The target is UPF0225 protein DVK44_30620 from Actinomycetes, possibly a single domain of it. The binder is a nanobody, numbered sequentially along the chain shown rather than by an antibody scheme. All structures and effects described here are model-based predictions; none has been tested experimentally.

Target sequence: MARRTSRTARTRTSARSAPGTAALTPTPPTAPAGPCPCGRGEPYGACCGRFHTGAAAAPTPELLMRSRYSAFALLDAPYLLRTWAPATRPARLDLDPGTRWTGLEILETTGGSAFHPAGTVTFRARFREGGRDGELLERSRFERYGGAWVYVDGTFPE

Starting design: QVQLQESGGGLVQAGGSLTLSCAVSGLTSSSYTMGWFRQAPGKEREFVAAISWSGGSTYYTDSVKGRFTISRDNAKNTVFLQMNSLKPEDTAVYYCAAGSPLNFSPVGAESGYYYWGQGTQVTVSS

Predicted complex (target, then binder):
Amino acid sequence: MARRTSRTARTRTSARSAPGTAALTPTPPTAPAGPCPCGRGEPYGACCGRFHTGAAAAPTPELLMRSRYSAFALLDAPYLLRTWAPATRPARLDLDPGTRWTGLEILETTGGSAFHPAGTVTFRARFREGGRDGELLERSRFERYGGAWVYVDGTFPE
Amino acid sequence: QVQLQESGGGLVQAGGSLTLSCAVSGLTSSSYTMGWFRQAPGKEREFVAAISWSGGSTYYTDSVKGRFTISRDNAKNTVFLQMNSLKPEDTAVYYCAAGSPLNFSPVGAESGYYYWGQGTQVTVSS
């Protein structure tokens, strides 16, 4: 049971200006040897790792959401930024290494098929931070940009 | 319904101090991150500071580092911004905002903040 990703150091010094220079400053994520953080039961490399390496693009909003959750767990800011809609993308993303993501449950999806220009994913993510358990209930919006799914923004559903 | 209400704004002399508070109500089912933004006259709203759910991580825009401190009291659902060594350029309407722990507050990213207060005026006289 792999509860921790590798603690190999990651550099966040270039997160502010990700477009156009990523190839000059490679920051490969530390690949976990065990199951994917997103909780599907597959090994990371056969699951979200496919999307993180760029071998494939996530084909649905649900798979994109799972891959972004895994990227948060692995502190992969470059992946998060490149899968973010340009209109809502932050200039810089400072991930908190003190937040341990402990579970993901997909509750509902809408849209997001091959025929839809947009979709939503409602999910529950559990985390531990500062010795406290927290829970995020969120509905995330996704849309197509350049033929690929990207994250737009979210809300806290009741 | 979710409501964020700022208080503590006012007029203060340059070099002085002021504490802003933000009371959060109606957010019961999700842990949340809090941020402070400000909008000076004629300028776009800009990020000031953010604090994680637990309070263990904080972020500040460069112009306020060392002068401003963000903190939170989760038992009271209240977030604070302590502003010391105030300068005339700190004059602005200050907004608190609540956002997702998953997309914890990148500097300048209003998209991660889902609920916003009405703002409180801070005026720093020279």

In the starting design, CDR1 runs beside the target's strand residues Glu135 to Leu137. The binder's Ser31 pairs with Glu135 backbone to backbone, and its Leu27, Ser30 and Tyr32 lie against the target's Phe156. In CDR2, Trp53 and Ser54 meet the target's Glu129. In CDR3, Leu102 fills a greasy pocket formed by the target's Phe72, Trp101, Phe123 and Leu136, while Tyr114 and Tyr115 reach the target's chain end around Phe156. This design is the first parent.

## p.Leu27Glu/p.Tyr114Asn

In the parent, Leu27 (CDR1) rests on the target's Phe156. Tyr114 (CDR3) hydrogen-bonds to the target's Glu138 and Tyr151 and also touches Gly154, Thr155 and Phe156. After p.Leu27Glu/p.Tyr114Asn, the binder is predicted to show a large loss in affinity relative to the parent, which stays unchanged. The model finds no reliable placement for either new side chain. A charge replacing a greasy residue, and a small side chain replacing an aromatic one, probably both suit Phe156 poorly, but the mutant does not separate them.

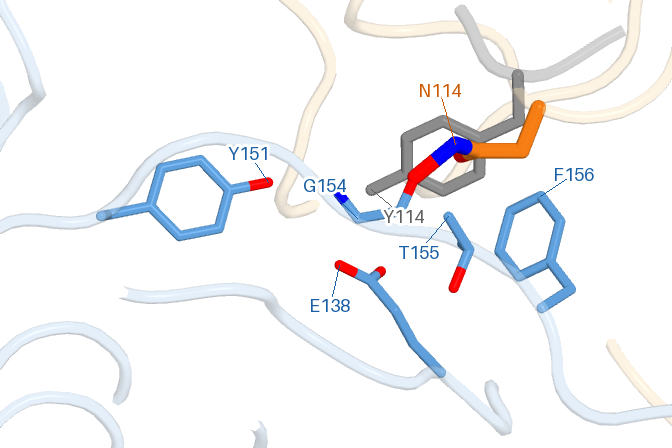
Close-up of p.Leu27Glu/p.Tyr114Asn at position 114, with the old side chain in gray, the new one in orange and the target's Glu138, Tyr151, Gly154, Thr155 and Phe156 in blue. In every panel, a dashed line is a polar contact in that particular model; some don't hold up in repeat predictions, and the text doesn't count them.

## p.Ser30Pro

Ser30 (CDR1) hydrogen-bonds through its side chain to the backbone of the target's Leu137 and touches Phe156. Entry p.Ser30Pro — effect: predicted to be strongly favorable for binding. The replacement is carried forward. Pro30 now sits against the target's Glu135, and its neighbors take over: Ser29 bonds to the Leu137 backbone, and Thr28 bonds to the backbone of Pro157. In exchange, CDR3 loses contacts from Asn103 to Trp84 and from Ser111 to Thr88. The new CDR1 contacts probably contribute, though they do not fully explain so large a gain.

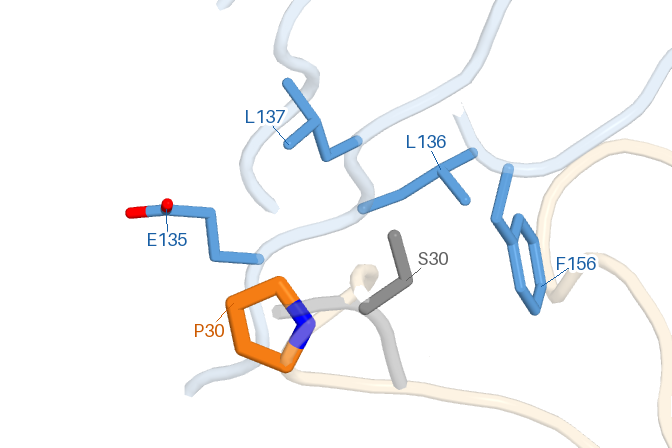
Close-up of p.Ser30Pro with the target's Glu135, Leu136, Leu137 and Phe156.

## p.Thr28Glu

In the new parent, Thr28 (CDR1) hydrogen-bonds to the backbone of the target's Pro157 and lies against that residue. With p.Thr28Glu applied, binding to the target is presumably much reduced, and the parent is kept. Glu28 holds no lasting contact with the target. Ser29 also loses Leu137, and Tyr115 loses a hydrogen bond to Thr155, while Ser111 regains Thr88. A negative charge is likely unwelcome here, close to the target's acidic Glu158.

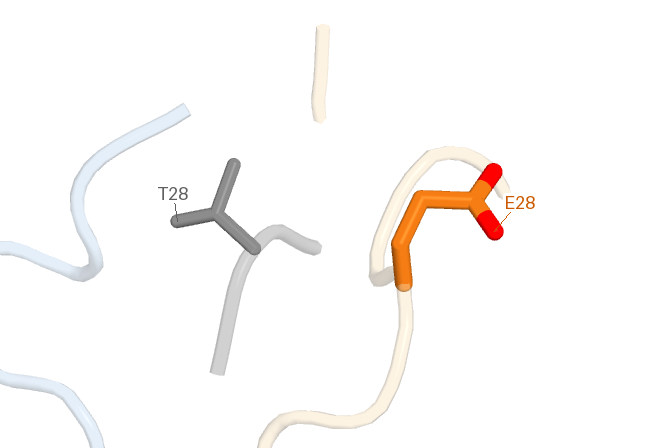
Close-up of p.Thr28Glu, with the old binder laid onto the new pose.

## p.Ser52Gly/p.Val107His

Ser52 (CDR2) hydrogen-bonds to the target's Glu129, and Val107 (CDR3) lies against the target's Arg92 and Asp94. After p.Ser52Gly/p.Val107His, the binder is predicted to show a plain gain in affinity over the parent, and both replacements are carried forward. Gly52 only grazes Glu129, but His107 adds hydrogen bonds to Arg92 and Asp94. Nearby, Trp53 bonds to the Asp133 backbone, Ser57 bonds to Glu129, and Phe104 meets Asp96. A polar histidine plausibly suits this charged pair better than valine, although the two replacements are not tested apart.

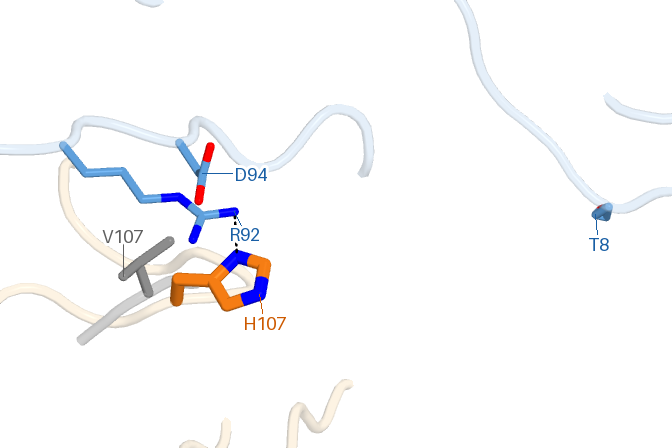
Close-up of p.Val107His with the target's Thr8, Arg92 and Asp94.

## p.Ser31Tyr/p.Gly52Ser/p.Tyr59Phe

Ser31 (CDR1) touches the target's Phe127, Gly134 and Glu135, and bonds to the Glu135 backbone through both its own backbone and its side chain. Gly52 grazes Glu129, and Tyr59 (CDR2) hydrogen-bonds to Asp96. Entry p.Ser31Tyr/p.Gly52Ser/p.Tyr59Phe — effect: predicted to be strongly unfavorable for binding. The parent stands. Tyr31 touches the same three residues without the hydrogen bonds, Ser52 regains its bond to Glu129, and Phe59 loses steady contact. Thr28 and Ser29 also let go of Pro157 and Leu137. Extra bulk at 31 and the missing hydroxyl at 59 are both possible causes.

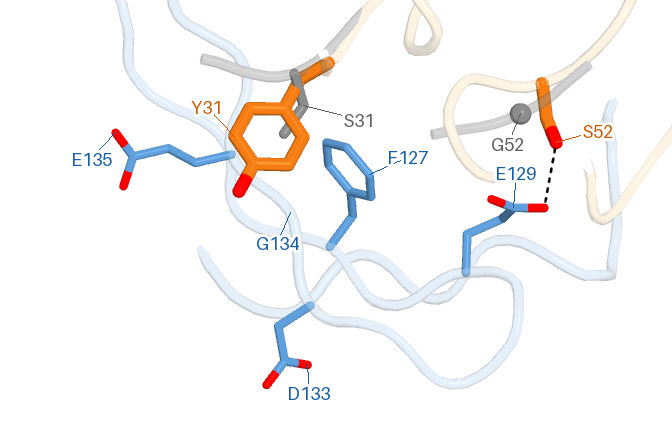
Close-up of p.Ser31Tyr and p.Gly52Ser with the target's Phe127, Glu129, Asp133, Gly134 and Glu135.

## p.Gly52Leu/p.Gly99Pro

Both glycines make only marginal contact: Gly52 (CDR2) with the target's Glu129, and Gly99 (CDR3) with its Phe156. With p.Gly52Leu/p.Gly99Pro applied, binding is presumably much reduced, so the parent remains. Neither new residue can be placed with confidence. Added bulk in two tight spots may be to blame, but the contacts cannot show which replacement matters more.

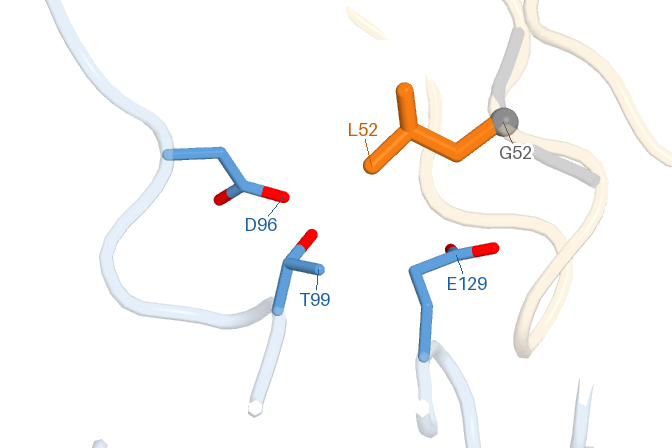
Close-up of p.Gly52Leu, laid onto the earlier design's pose, with the target's Asp96, Thr99 and Glu129.

## p.Tyr59Glu/p.Ser105Thr/p.Tyr114Asp

Tyr59 hydrogen-bonds to the target's Asp96, Ser105 (CDR3) touches Asp94, and Tyr114 bonds to Glu138 while covering Gly154, Thr155 and Phe156. After p.Tyr59Glu/p.Ser105Thr/p.Tyr114Asp, the binder is predicted to show a large loss in affinity relative to the parent, which is retained. The binder adopts a different pose, in which Glu59 touches the target's Pro32, Pro43 and Gly45, and neither Thr105 nor Asp114 keeps a steady contact. Two of the replacements set an acid opposite a target acid, so charge repulsion is a likely factor.

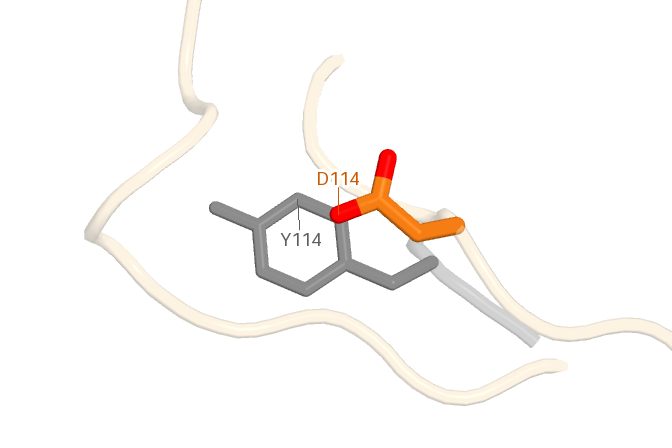
Close-up of p.Tyr114Asp, with the old binder laid onto the new pose.

## p.Thr33Ile/p.Gly56Ser/p.Asn103Gly

Thr33 (CDR1) and Gly56 (CDR2) have no steady contact with the target, and Asn103 (CDR3) only brushes its Trp84. Entry p.Thr33Ile/p.Gly56Ser/p.Asn103Gly — effect: predicted to be plainly favorable for binding. All three replacements enter the new parent. Ser56 hydrogen-bonds to the backbone of the target's Gly130, and the unchanged Ser111 now meets Trp84. Ile33 and Gly103 make no steady contact. The polar side chain at 56 offers the clearest explanation, but the gain belongs to the set.

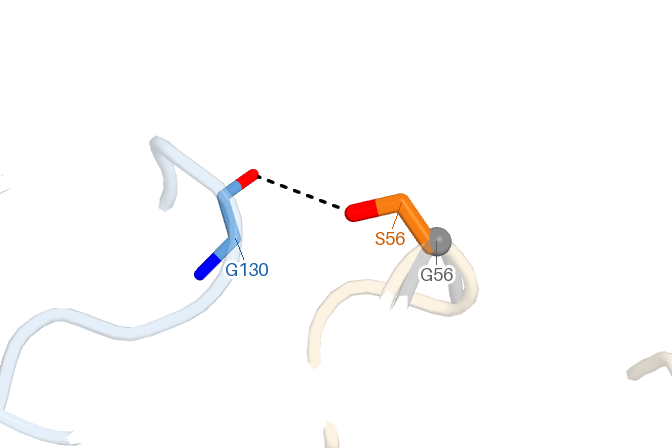
Close-up of p.Gly56Ser with the target's Gly130.

## p.Ser31Pro/p.Ser111Gly

Ser31 retains its contacts and hydrogen bonds along Gly134 and Glu135, and Ser111 (CDR3) lies against Trp84. With p.Ser31Pro/p.Ser111Gly applied, binding is presumably much reduced, and the parent does not change. The pose shifts, and neither new residue holds the target. Tyr32 moves to the target's Thr99 and Phe127, while Thr28 and Ser29 lose their places at Pro157 and Leu137. Proline has no polar side chain to replace serine's hydrogen bond, which probably contributes.

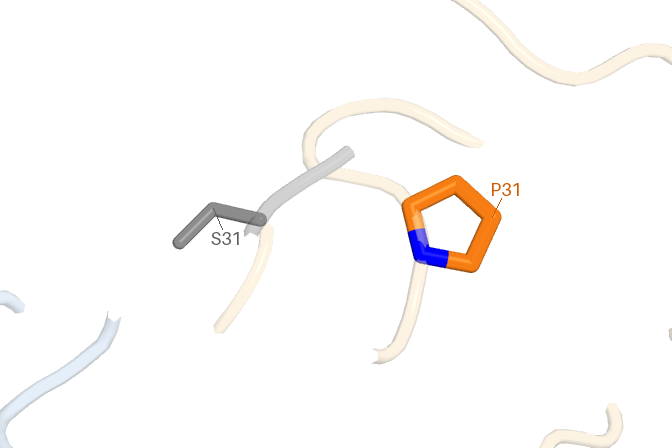
Close-up of p.Ser31Pro, with the old binder laid onto the new pose.

## p.Leu27Met/p.Trp53His/p.Ser100Ala

Leu27 rests on Phe156. Trp53 (CDR2) covers the target's Phe127, with hydrogen bonds to Glu129 and the Asp133 backbone, and Ser100 (CDR3) hydrogen-bonds to Glu138. After p.Leu27Met/p.Trp53His/p.Ser100Ala, the binder is predicted to show a large loss in affinity relative to the parent, which stays in place. Met27 still touches Phe156, and Ala100 meets Leu136 and Phe156, but His53 has no steady contact and the pose moves. Histidine is smaller and less greasy than tryptophan, a likely handicap against Phe127, though Ser100's lost hydrogen bond may also count.

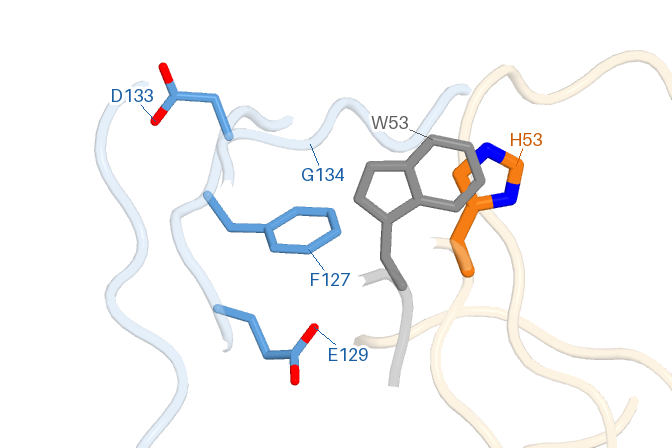
Close-up of p.Trp53His with the target's Phe127, Glu129, Asp133 and Gly134.

## p.Pro30Ser/p.His107Val

This mutant restores the starting residues at two positions. In the parent, Pro30 lies against the target's Glu135, and His107 hydrogen-bonds to Asp94. Entry p.Pro30Ser/p.His107Val — effect: predicted to be strongly unfavorable for binding. The parent keeps both residues. Ser30 again bonds to the Leu137 backbone and touches Phe156, and Val107 touches Arg92. However, the pose shifts, and Thr28 and Ser29 lose Pro157 and Leu137. Losing the polar partner for Asp94 may add to the cost, but the two reversals are not separated.

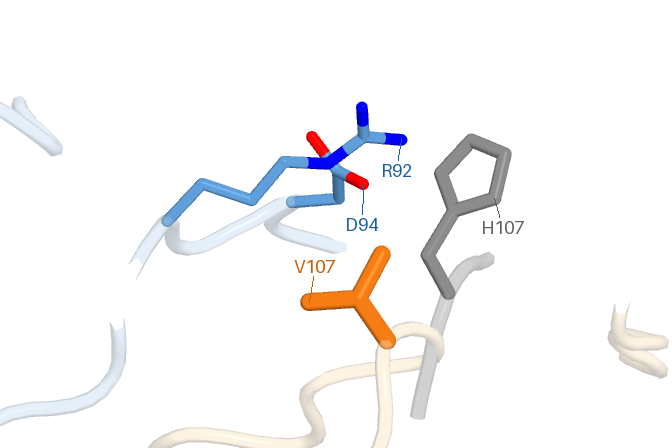
Close-up of p.His107Val with the target's Arg92 and Asp94.

## p.Leu27Pro

Leu27 contacts only one target residue, Phe156. With p.Leu27Pro applied, binding is presumably much reduced, and leucine stays in the parent. Pro27 has no steady contact, and the pose shifts. Trp53 gains Arg132, Asp133 and Gly134, but Thr28 and Ser29 lose Pro157 and Leu137. Proline offers a smaller greasy surface than leucine, which may be why Phe156 is left uncovered.

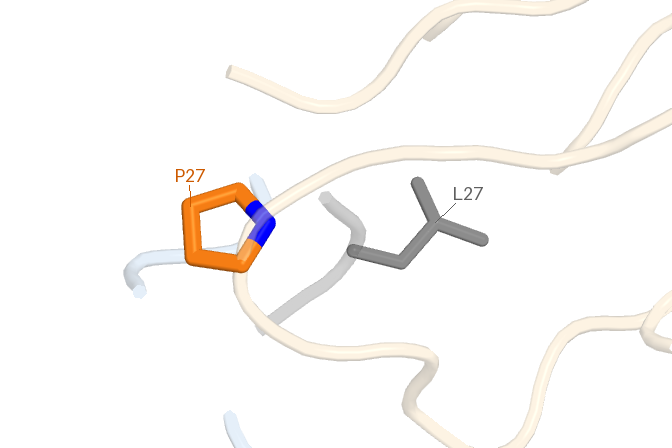
Close-up of p.Leu27Pro, with the old binder laid onto the new pose.

## p.Gly99Leu/p.Tyr114Val/p.Tyr115Leu

Gly99 grazes Phe156. Tyr114 hydrogen-bonds to Glu138 and lies along Gly154, Thr155 and Phe156, and Tyr115 bonds to Thr155 and touches Phe156. After p.Gly99Leu/p.Tyr114Val/p.Tyr115Leu, the binder is predicted to show a large loss in affinity relative to the parent, which is kept. None of the three new side chains has a trustworthy position. The mutant gives up two aromatic rings and their hydroxyls, which probably matters, although added bulk at 99 could too.

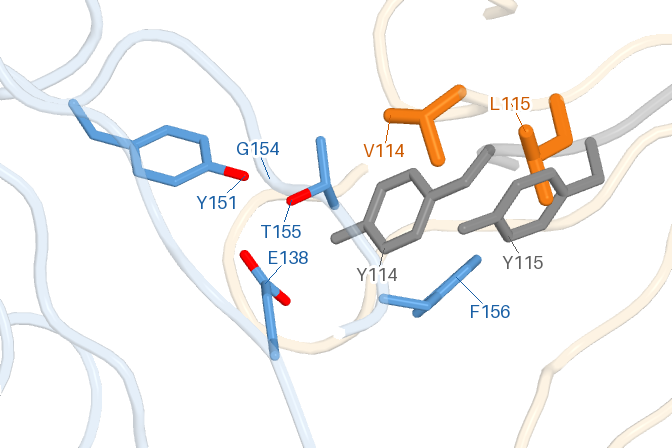
Close-up of p.Tyr114Val and p.Tyr115Leu with the target's Glu138, Tyr151, Gly154, Thr155 and Phe156.

## p.Ser100Val/p.Leu102Val

Ser100 hydrogen-bonds to the target's Glu138, and Leu102 (CDR3) fills the pocket of Phe72, Trp101, Phe123 and Leu136. Entry p.Ser100Val/p.Leu102Val — effect: predicted to be strongly unfavorable for binding. The parent is unaltered, and the model cannot settle either valine. Valine lacks serine's hydroxyl and is smaller than leucine, so either replacement could be costly.

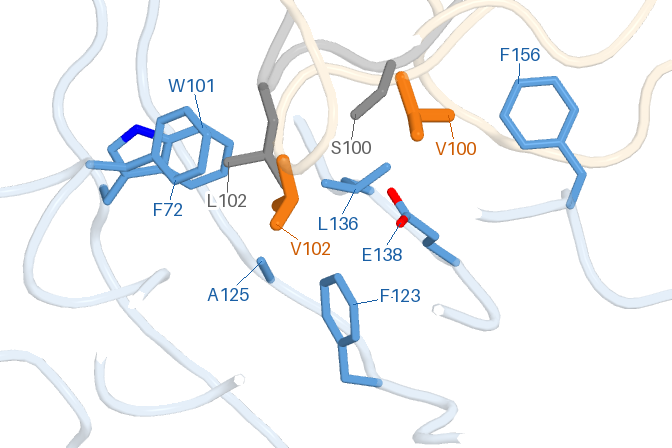
Close-up of p.Ser100Val and p.Leu102Val with the target's Phe72, Trp101, Phe123, Ala125, Leu136, Glu138 and Phe156.

## p.Phe104Arg

Phe104 (CDR3) lies against the target's Asp96. With p.Phe104Arg applied, binding is presumably reduced, a plain loss rather than a large one, and phenylalanine stays. Arg104 gains a salt bridge to Glu138, a hydrogen bond to Tyr151 and contact with Trp84. Meanwhile Ser56 loses Gly130, Tyr59 loses its contact with Asp96, and Ser111 loses Trp84. The new charge pairing apparently does not repay these losses.

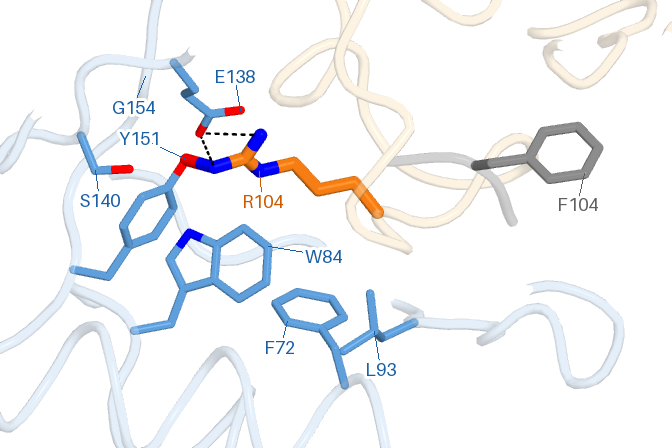
Close-up of p.Phe104Arg, with the old binder laid onto the new pose and the target's Phe72, Trp84, Leu93, Glu138, Ser140, Tyr151 and Gly154.

## p.Ser54Pro

Ser54 (CDR2) hydrogen-bonds to the target's Glu129 through both backbone and side chain, and touches Gly130 and Arg132. After p.Ser54Pro, the binder is predicted to show a large loss in affinity relative to the parent, which retains serine. Pro54 still touches Glu129 and Arg132, but without either hydrogen bond. The pose shifts, Ser29 loses Leu137, and Thr28 moves from Pro157 to Glu158. The loss of polar contact with an acidic residue is the likely reason.

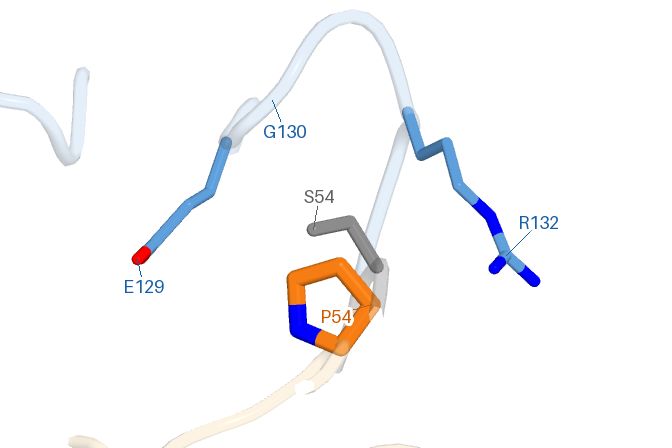
Close-up of p.Ser54Pro with the target's Glu129, Gly130 and Arg132.

## p.Ser29Met/p.Ser100Val

Ser29 (CDR1) hydrogen-bonds to the Leu137 backbone and touches Leu137 and Phe156, and Ser100 bonds to Glu138. Entry p.Ser29Met/p.Ser100Val — effect: predicted to be strongly unfavorable for binding. The parent holds, and neither new side chain is placed reliably. Both replacements exchange a small polar residue for a greasy one that cannot make the same hydrogen bond, and their shares cannot be told apart.

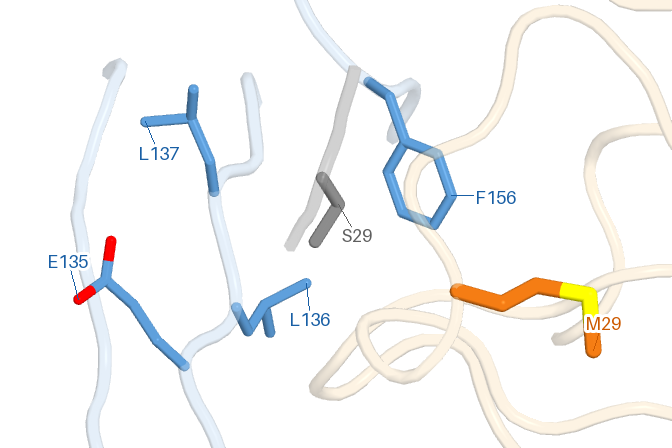
Close-up of p.Ser29Met, laid onto the earlier design's pose, with the target's Glu135, Leu136, Leu137 and Phe156.

## Final design

The best design is the parent that emerged from p.Thr33Ile/p.Gly56Ser/p.Asn103Gly. It also carries p.Ser30Pro, p.Ser52Gly and p.Val107His, and its predicted affinity is far better than that of the starting design.

Final design: QVQLQESGGGLVQAGGSLTLSCAVSGLTSPSYIMGWFRQAPGKEREFVAAIGWSGSSTYYTDSVKGRFTISRDNAKNTVFLQMNSLKPEDTAVYYCAAGSPLGFSPHGAESGYYYWGQGTQVTVSS

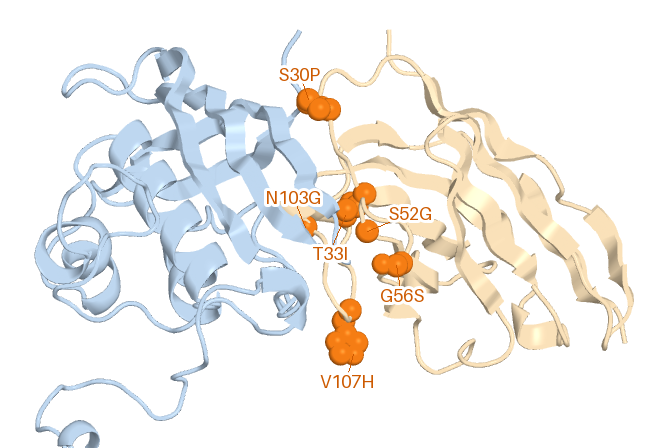
The whole final complex, with the target in pale blue, the binder in pale orange, and the side chains that differ from the starting design as orange spheres.

## What this target wants from a binder

The predictions favor a CDR1 that follows the target's strand from Glu135 to Leu137 and reaches its chain end. Leucine suits position 27, against Phe156: proline alone fails there, and glutamate fails in company. Threonine suits position 28, where glutamate alone is costly. Proline at 30 has the strongest support, from a large gain on its own and a loss when it is reversed alongside His107. Small, polar serines appear best at 29 and 31, although their replacements were always tested with others.

In CDR2, serine at 54 is well supported as a partner for Glu129. Tryptophan at 53 and tyrosine at 59 look valuable, and serine at 56 looks helpful, but each was changed only in combination. Glycine at 52 is tolerated, and leucine there is suspect.

In CDR3, the predictions favor leucine at 102 for the greasy pocket, serine at 100 for Glu138, tyrosines at 114 and 115 near Phe156, and histidine at 107 beside Asp94. All of these rest on combined replacements. Phenylalanine at 104 is preferred over arginine on direct evidence.

The main things to avoid are acids facing the target's own acids, proline at 27 or 54, and a new charge that pairs well locally but costs contacts elsewhere.